Shaping a Small Helical Binder for a Mite Chitin-Binding Domain

The target is a chitin-binding type-2 domain-containing protein from Sarcoptiformes, a group of mites; domains of this family typically bind chitin.

Target sequence: MARIYFTLTVVMVLTLVSTNMAQKSRVKRQSNAYRFASGVEFVVPEIRESFSCENRDYGYYADIDNNCQVFHVCVPPAQQFSFFCPNTTIFDQRLLVCQDESFATPCRDAERFYVINQNFGVTDPEKLITI

The binder is a 72-residue bundle of three helices.

Starting binder sequence: SEEEAMELLQEMNEILAQNPSPEELKELAEILEAMKEAIKEKGPDENSPFVQIMKRLMKQFEEMFKARLAQQ

Predicted structure:
């Protein structure tokens, strides 16, 4: 019974997502920046809320001020969705994944790799940025 | 909407960080599969930056769910 109710709830949410694409929605910017549930302090003890998606293109952005334990997805013009890498992983901006810190691209270097986000939406393989 | 899809992924990310049970991981994986089908059903512009970002993020979560379940 509980599984049936959960499945119906998921279907209703997904139906609403599909329907909302057919309907206009009111835009509410940056309401999701740094929105984390209770208990996140066990992953990132003191979150610094210094990153902003304003004037940034689509893509993934490692949060250097939080030691890349947080990353953001930017959706222009300024929507920001914040995520954290679980356990002992950090966001590797070069590979765009959470990676074991011992193998990851150093967090201090992440900003130099933000340019890789320009590959999203690119269809011409000769225009792809390779690093 | 795109905002609602991203918000759902944020909620999944937060649940994953709270050490979910095997049953919860299976439910998250089912939700993720339903999201993938909804995106496919819309006949999406696979060249859209948003769609590419969403697919990569969902792939990353799928790998994390599988890795956690394999530890059982």

The site poses a mixed chemical problem. Its strands present a greasy, aromatic surface built from the target's Y60, F71, F81 and F83, while the loops around it, near A37, L95 and F120, offer backbone groups that want hydrogen-bonding partners. A binder must satisfy both. In the starting model, helix 1 and helix 3 do most of this work: M6, L9, I53, L57 and F61 supply nonpolar contact, and Q10, N13, Q18, Q52, R56 and Q60 reach backbone groups with their side chains. Every structure and every outcome below is a model's prediction, and experiments could disagree.

Each mutant is compared with the parent, the best design so far. An edit is carried forward only when its mutant becomes the new parent.

1. Carrying I31E, the binder is predicted to attach to the target with about the same firmness as the parent, which stays in place. I31 lies on helix 2 and has no steady contact with the target. The glutamate that replaces it reaches the target's F6. A charged side chain gains little from an aromatic ring, which may be why the new contact brings no benefit.

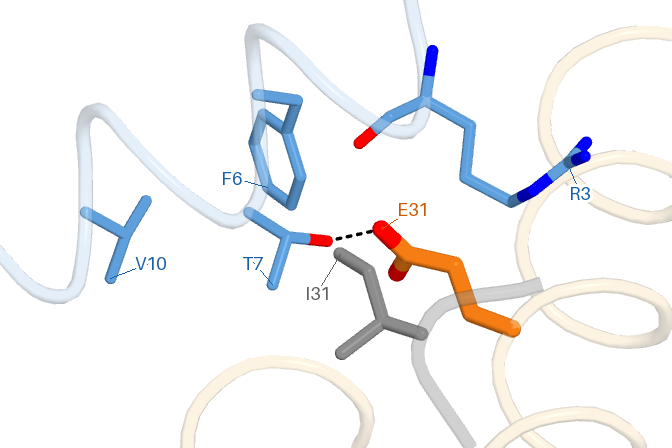
Close-up of I31E, with the old side chain in gray, the new one in orange and the target's R3, F6, T7 and V10 in blue. Dashes in these pictures mark polar contacts in a single prediction; the text follows the consensus of the predictions, so the two can differ.

2. E27H and F61L / the target: no real effect expected. The parent is kept. Position 27, on helix 2, has no steady target contact before or after. On helix 3, F61 lies against the target's F83, and L61 loses that contact; L9 also loses F83, and A17 loses F84. In exchange, E3 meets the target's K28, and the side chains of Q10 and R56 bond to the backbone of R35 and L96. These gains may offset the losses.

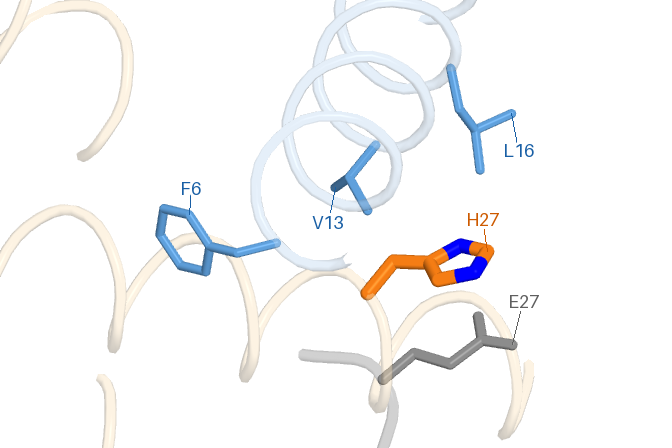
Close-up of E27H near the target's F6, V13 and L16.

3. When introduced into this binder, A34S and L57A together are predicted to impair binding to the target, so neither is carried forward. A34, on helix 2, gives up its contact with the target's L14. L57, on helix 3, sits against Y60, F71 and F83; A57 keeps only its backbone hydrogen bond to Y60, and the whole pose shifts. Alanine is probably too small to cover this greasy patch, though the pairing leaves the blame unassigned.

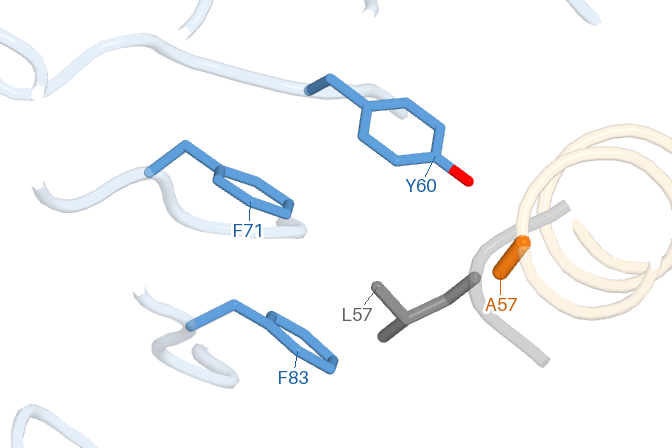
Close-up of L57A beside the target's Y60, F71 and F83.

4. Carrying E27A and R56G, the binder is predicted to attach about as firmly as the parent, which remains. R56, on helix 3, lies along the target's Y60 and L96 and bonds to the backbone of L95; glycine has no side chain to do either, and only grazes Y60. A27 just brushes L16. The pose shifts, E7 loses N32, I53 gains V73 and M64 gains C98. These rearrangements may compensate for the missing arginine.

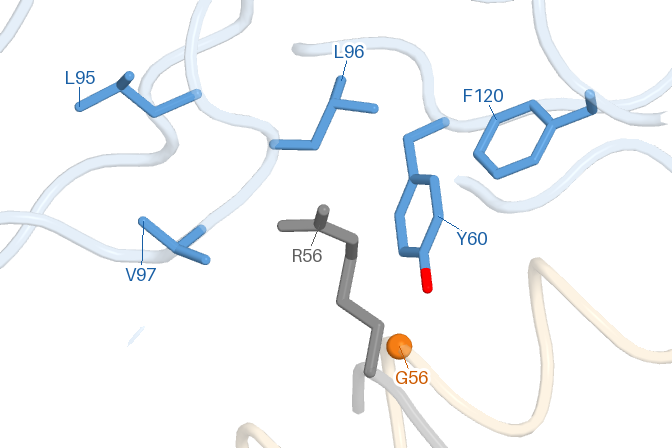
Close-up of R56G near the target's Y60, L95, L96, V97 and F120.

5. Q60W / the target: no real effect expected. The parent is unchanged. Q60, on helix 3, touches V97 and bonds through its side chain to the backbone of C98. W60 drops that bond and spreads over F71, P86 and C98, while R56 picks up the backbone of L96. Broader aromatic contact seems to pay for the lost hydrogen bond, but no more than that.

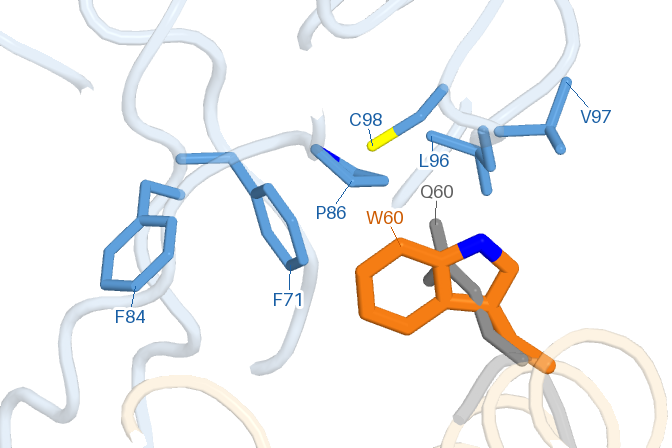
Close-up of Q60W with the target's F71, F84, P86, L96, V97 and C98.

6. When introduced into this binder, Q52W and I53Y together are predicted to impair binding severely, and both are dropped. In the parent, Q52 lies on F120 and bonds to the backbone of G121, while I53 nestles among Y58, G59, Y60 and F120 and makes a backbone hydrogen bond to Y60. The mutant's placement is too uncertain for its contacts to be read. Two neighboring bulky rings may simply not fit here, but the two edits cannot be separated.

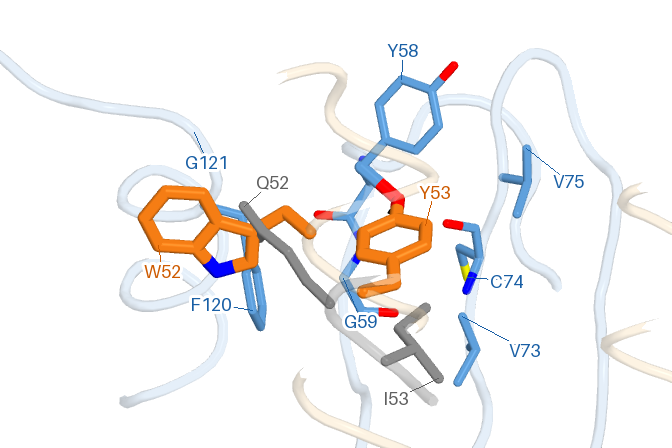
Close-up of I53Y and Q52W near the target's Y58, G59, V73, C74, V75, F120 and G121.

7. Carrying E3P and Q60P, the binder is predicted to attach far less firmly, and the parent stands. E3, on helix 1, rests on the target's F81; Q60, on helix 3, serves V97 and the backbone of C98. Once again the model cannot place the mutant reliably, so neither proline's contacts can be described. Proline disrupts helices, which is a likely reason, but which of the two does the harm is unknown.

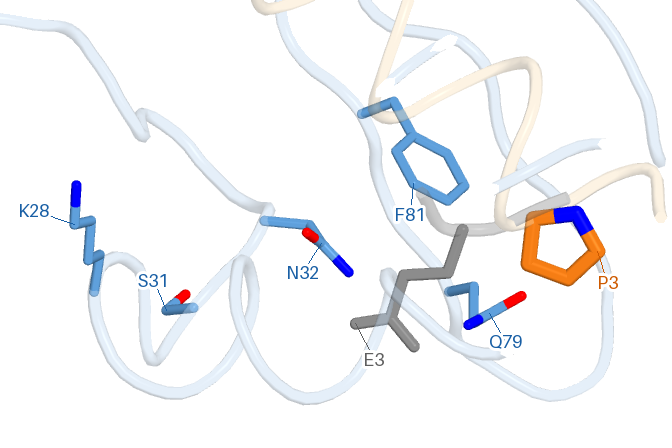
Close-up of E3P near the target's K28, S31, N32, Q79 and F81.

8. R56M / the target: no real effect expected. The parent holds its place. M56 keeps the contacts with Y60 and L96 and adds F120, but loses the side-chain bond to the backbone of L95. A17 also loses F84. Methionine's flexible, nonpolar chain probably makes up in greasy contact what it gives up in hydrogen bonding.

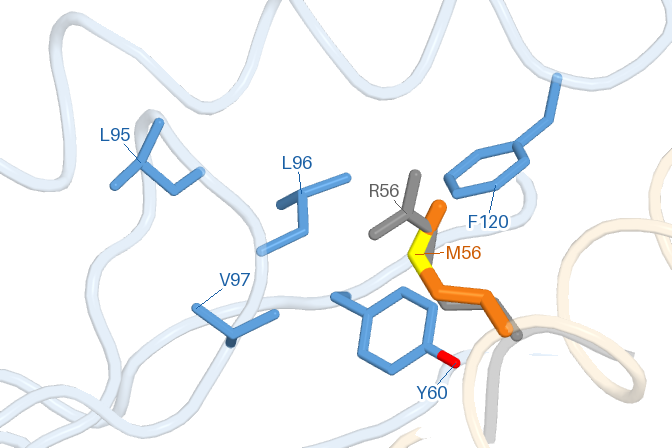
Close-up of R56M beside the target's Y60, L95, L96, V97 and F120.

9. When introduced into this binder, I31S and I53S together are predicted to impair binding severely; neither is kept. Position 31 has no steady target contact in either version. S53 holds on to Y58, Y60 and the backbone bond, and even adds another hydrogen bond to Y60, but it loses G59 and F120. As the pose shifts, F50 leaves V75 and M6 leaves F83, while E3 gains Q79. The small, polar serine probably cannot replace isoleucine's nonpolar bulk.

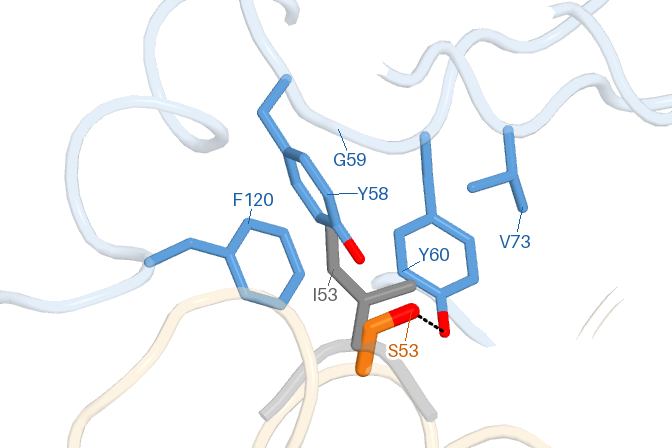
Close-up of I53S beside the target's Y58, G59, Y60, V73 and F120.

10. Carrying K42A and I53A, the binder is predicted to attach far less firmly than the parent, which is retained. K42, on helix 2, has no steady contact to lose. A53 still touches Y60 and F120 and keeps its backbone bond to Y60, but Y58 and G59 are no longer covered, and F50 loses V75. Alanine is nonpolar, so lost size is the likelier problem at 53, with the caveat that K42A came along.

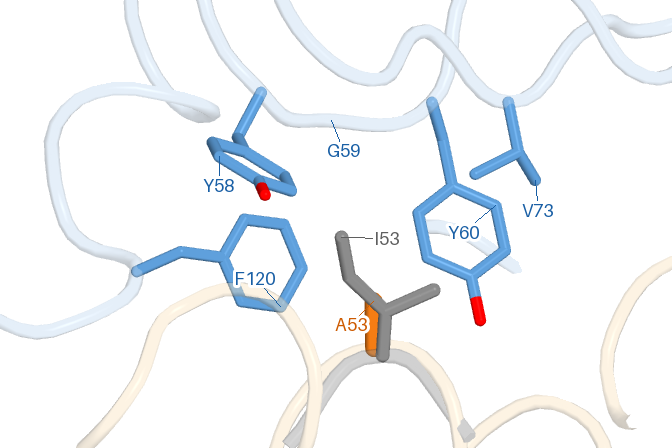
Close-up of I53A beside the target's Y58, G59, Y60, V73 and F120.

11. E3D and F61R / the target: unfavorable, by prediction. The parent stays. D3 trades the contact with F81 for a salt bridge to the target's R29, and R61 only skims F83. L9 loses F83, I53 loses G59, and Q60 swaps V97 for a bond to the backbone of L96. A charged arginine is probably a poor match for the phenylalanine F83, but the two edits are not tested apart.

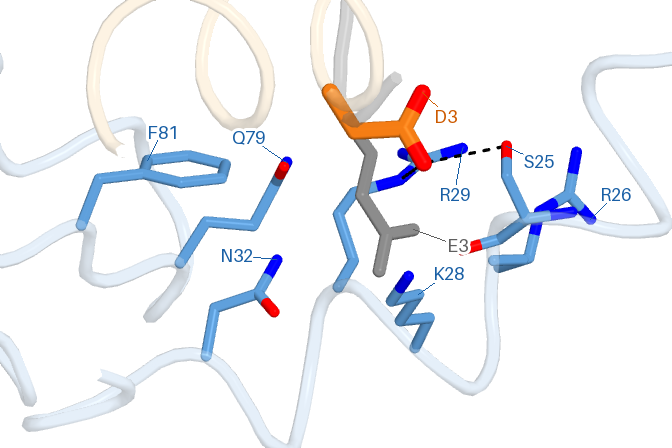
Close-up of E3D near the target's S25, R26, K28, R29, N32, Q79 and F81.

12. When introduced into this binder, L57H is predicted to impair binding to the target severely, and the parent is kept. H57 still touches Y60, F71 and F83, but its hydrogen bond to Y60 no longer comes from its backbone. The pose shifts: F50 loses V75, I53 exchanges G59 for V73, and Q60 moves from the backbone of C98 to that of L96. Histidine is more polar than leucine, which probably suits this greasy pocket badly.

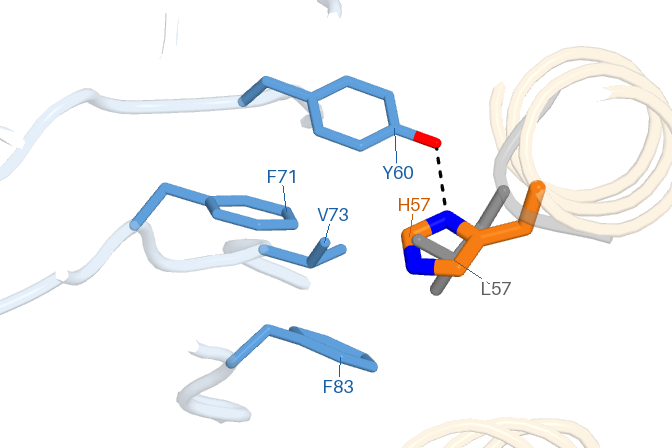
Close-up of L57H with the target's Y60, F71, V73 and F83.

13. Carrying L57F, the binder is predicted to attach less firmly, so leucine remains in the parent. F57 keeps the backbone bond and every earlier contact, and adds V73. Yet the pose shifts, Q60 loses its bond to the backbone of C98, and F61 loses F83. The larger ring may crowd its surroundings, so that one residue's gain becomes its neighbors' loss.

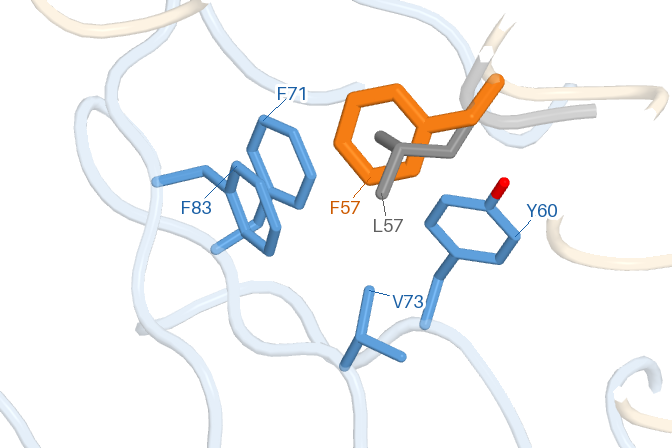
Close-up of L57F with the target's Y60, F71, V73 and F83.

14. E30W / the target: no real effect expected. The parent carries on. This helix 2 position has no steady target contact with either side chain, and no other contact changes. Even a large aromatic residue can add little where it does not meet the target.

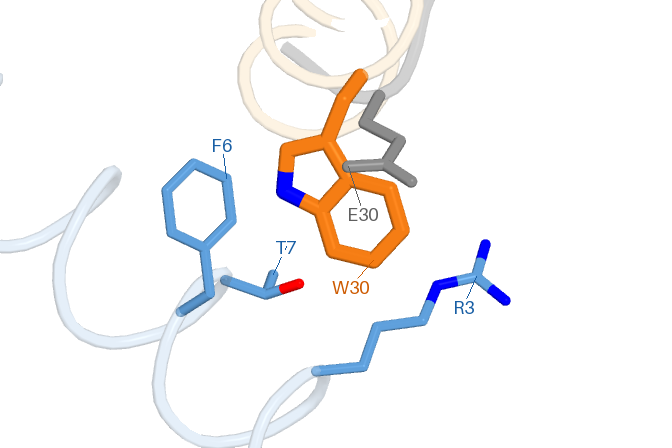
Close-up of E30W near the target's R3, F6 and T7.

15. When introduced into this binder, S1D is predicted to have no real effect on binding to the target, and it is not adopted. Residue 1, in the loop before helix 1, touches nothing steadily in either form. E7 does lose N32, and A17 loses F84, without a visible cost. The contacts do not explain why.

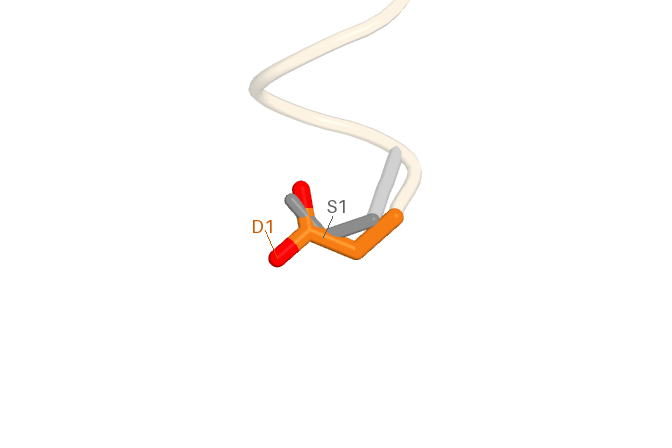
Close-up of S1D, with the old binder laid onto the new pose and no target residue close enough to draw.

16. Carrying Q18K, the binder is predicted to attach with about equal firmness, and the parent is unchanged. Q18, on helix 1, bonds through its side chain to the backbone of S38, and K18 does the same. Both side chains are long and polar, which fits the even result, although A17 loses F84.

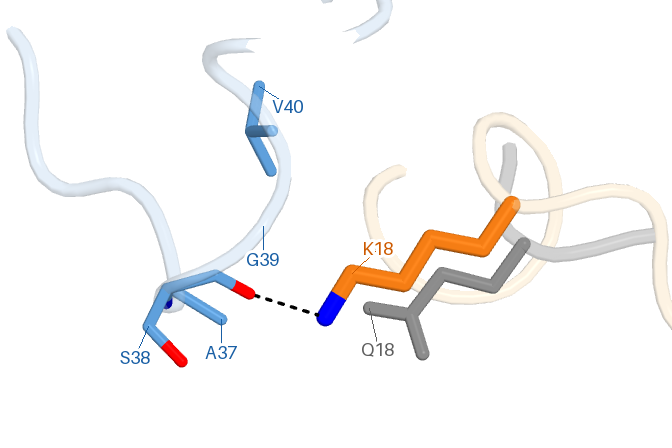
Close-up of Q18K near the target's A37, S38, G39 and V40.

17. E7D / the target: no real effect expected. The parent stays. On helix 1, E7 both bonds to and lies against N32; D7 keeps the hydrogen bond and loses the rest. The shorter acid preserves the charge and the polar link, which probably accounts for the small difference.

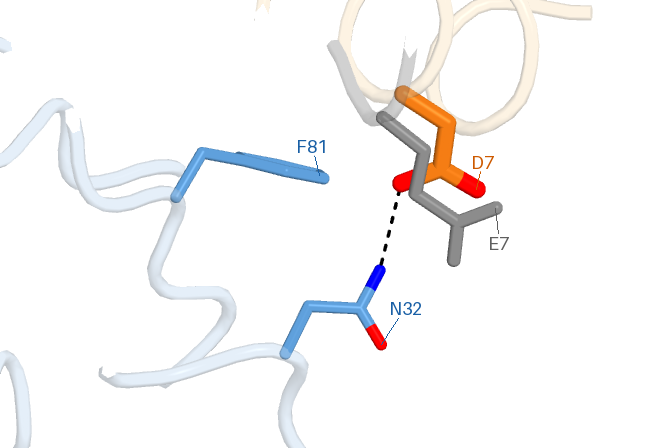
Close-up of E7D beside the target's N32 and F81.

18. When introduced into this binder, E14Q is predicted to improve binding to the target, and the mutant becomes the new parent. On helix 1, E14 lies against F36 and A37. Q14 lets go of F36, stays on A37 and adds a side-chain bond to the backbone of A37. Nearby, Q10 gains the backbone of Y34, and E7 moves from N32 to F81. Removing a negative charge beside nonpolar residues, while keeping a polar group for the backbone, is a plausible reason.

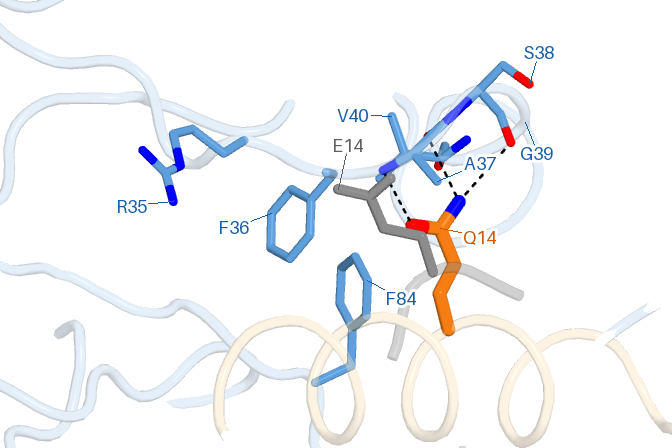
Close-up of E14Q near the target's R35, F36, A37, S38, G39, V40 and F84.

19. Carrying E3R and Q60W on top of E14Q, the binder is predicted to attach more firmly than its parent, and both edits are adopted. R3 rests on F81, as E3 did. W60 again exchanges V97 and the backbone bond for F71, P86 and C98. The pose shifts, Q14 gains F84, and M64 gives up P86. Q60W made no real difference alone in the earlier parent, and E3R is never tried alone, so the contacts cannot divide the credit.

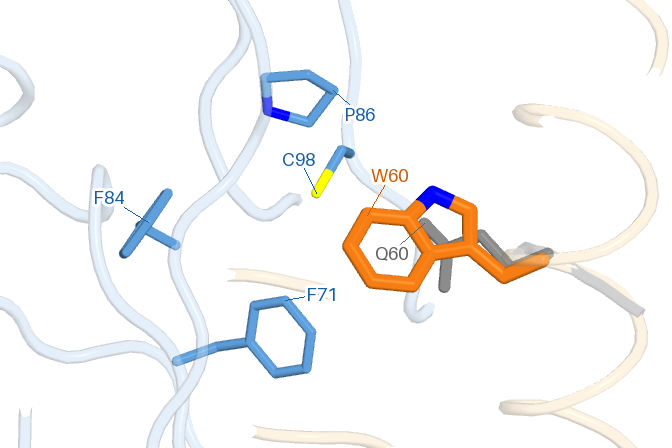
Close-up of Q60W, with the old binder laid onto the new pose and the target's F71, F84, P86 and C98 drawn.

The best design is therefore the starting binder with E3R, E14Q and Q60W, and it is predicted to bind far more firmly than the start.

Final binder sequence: SEREAMELLQEMNQILAQNPSPEELKELAEILEAMKEAIKEKGPDENSPFVQIMKRLMKWFEEMFKARLAQQ

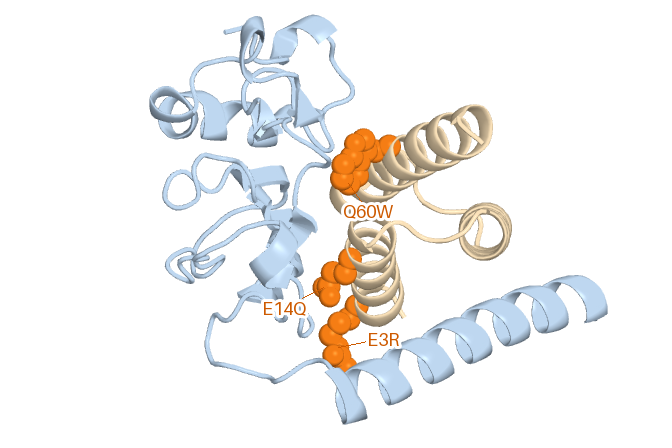
The whole final complex, with the target in pale blue, the binder in pale orange and the side chains that differ from the start as orange spheres.

What does this target want from a binder? The predictions favor nonpolar side chains of the right size over its aromatic strands. Position 57 is the clearest case: leucine is preferred, since histidine and phenylalanine each do worse alone, and alanine does worse alongside A34S. Position 53 appears to want isoleucine; tyrosine, serine and alanine all come out far worse, though each arrived with another edit. M6 and L9 complete the greasy contact from helix 1 but were never varied. At 61, leucine is tolerated beside E27H, while arginine appears in a losing pair, so a nonpolar residue looks safer.

Around the rim, the predictions favor side chains that can reach the target's backbone. Glutamine at 14 is supported by a test on its own. Glutamine or lysine serves at 18, and position 56 looks forgiving. Tryptophan at 60 is acceptable alone and belongs to a winning pair with arginine at 3, whose own share is unknown.

What to avoid, then, is shrinking or adding polarity at 53, departing from leucine at 57, and putting proline at 3 and 60 together. Edits with no steady target contact, such as E30W and S1D, offer little by themselves.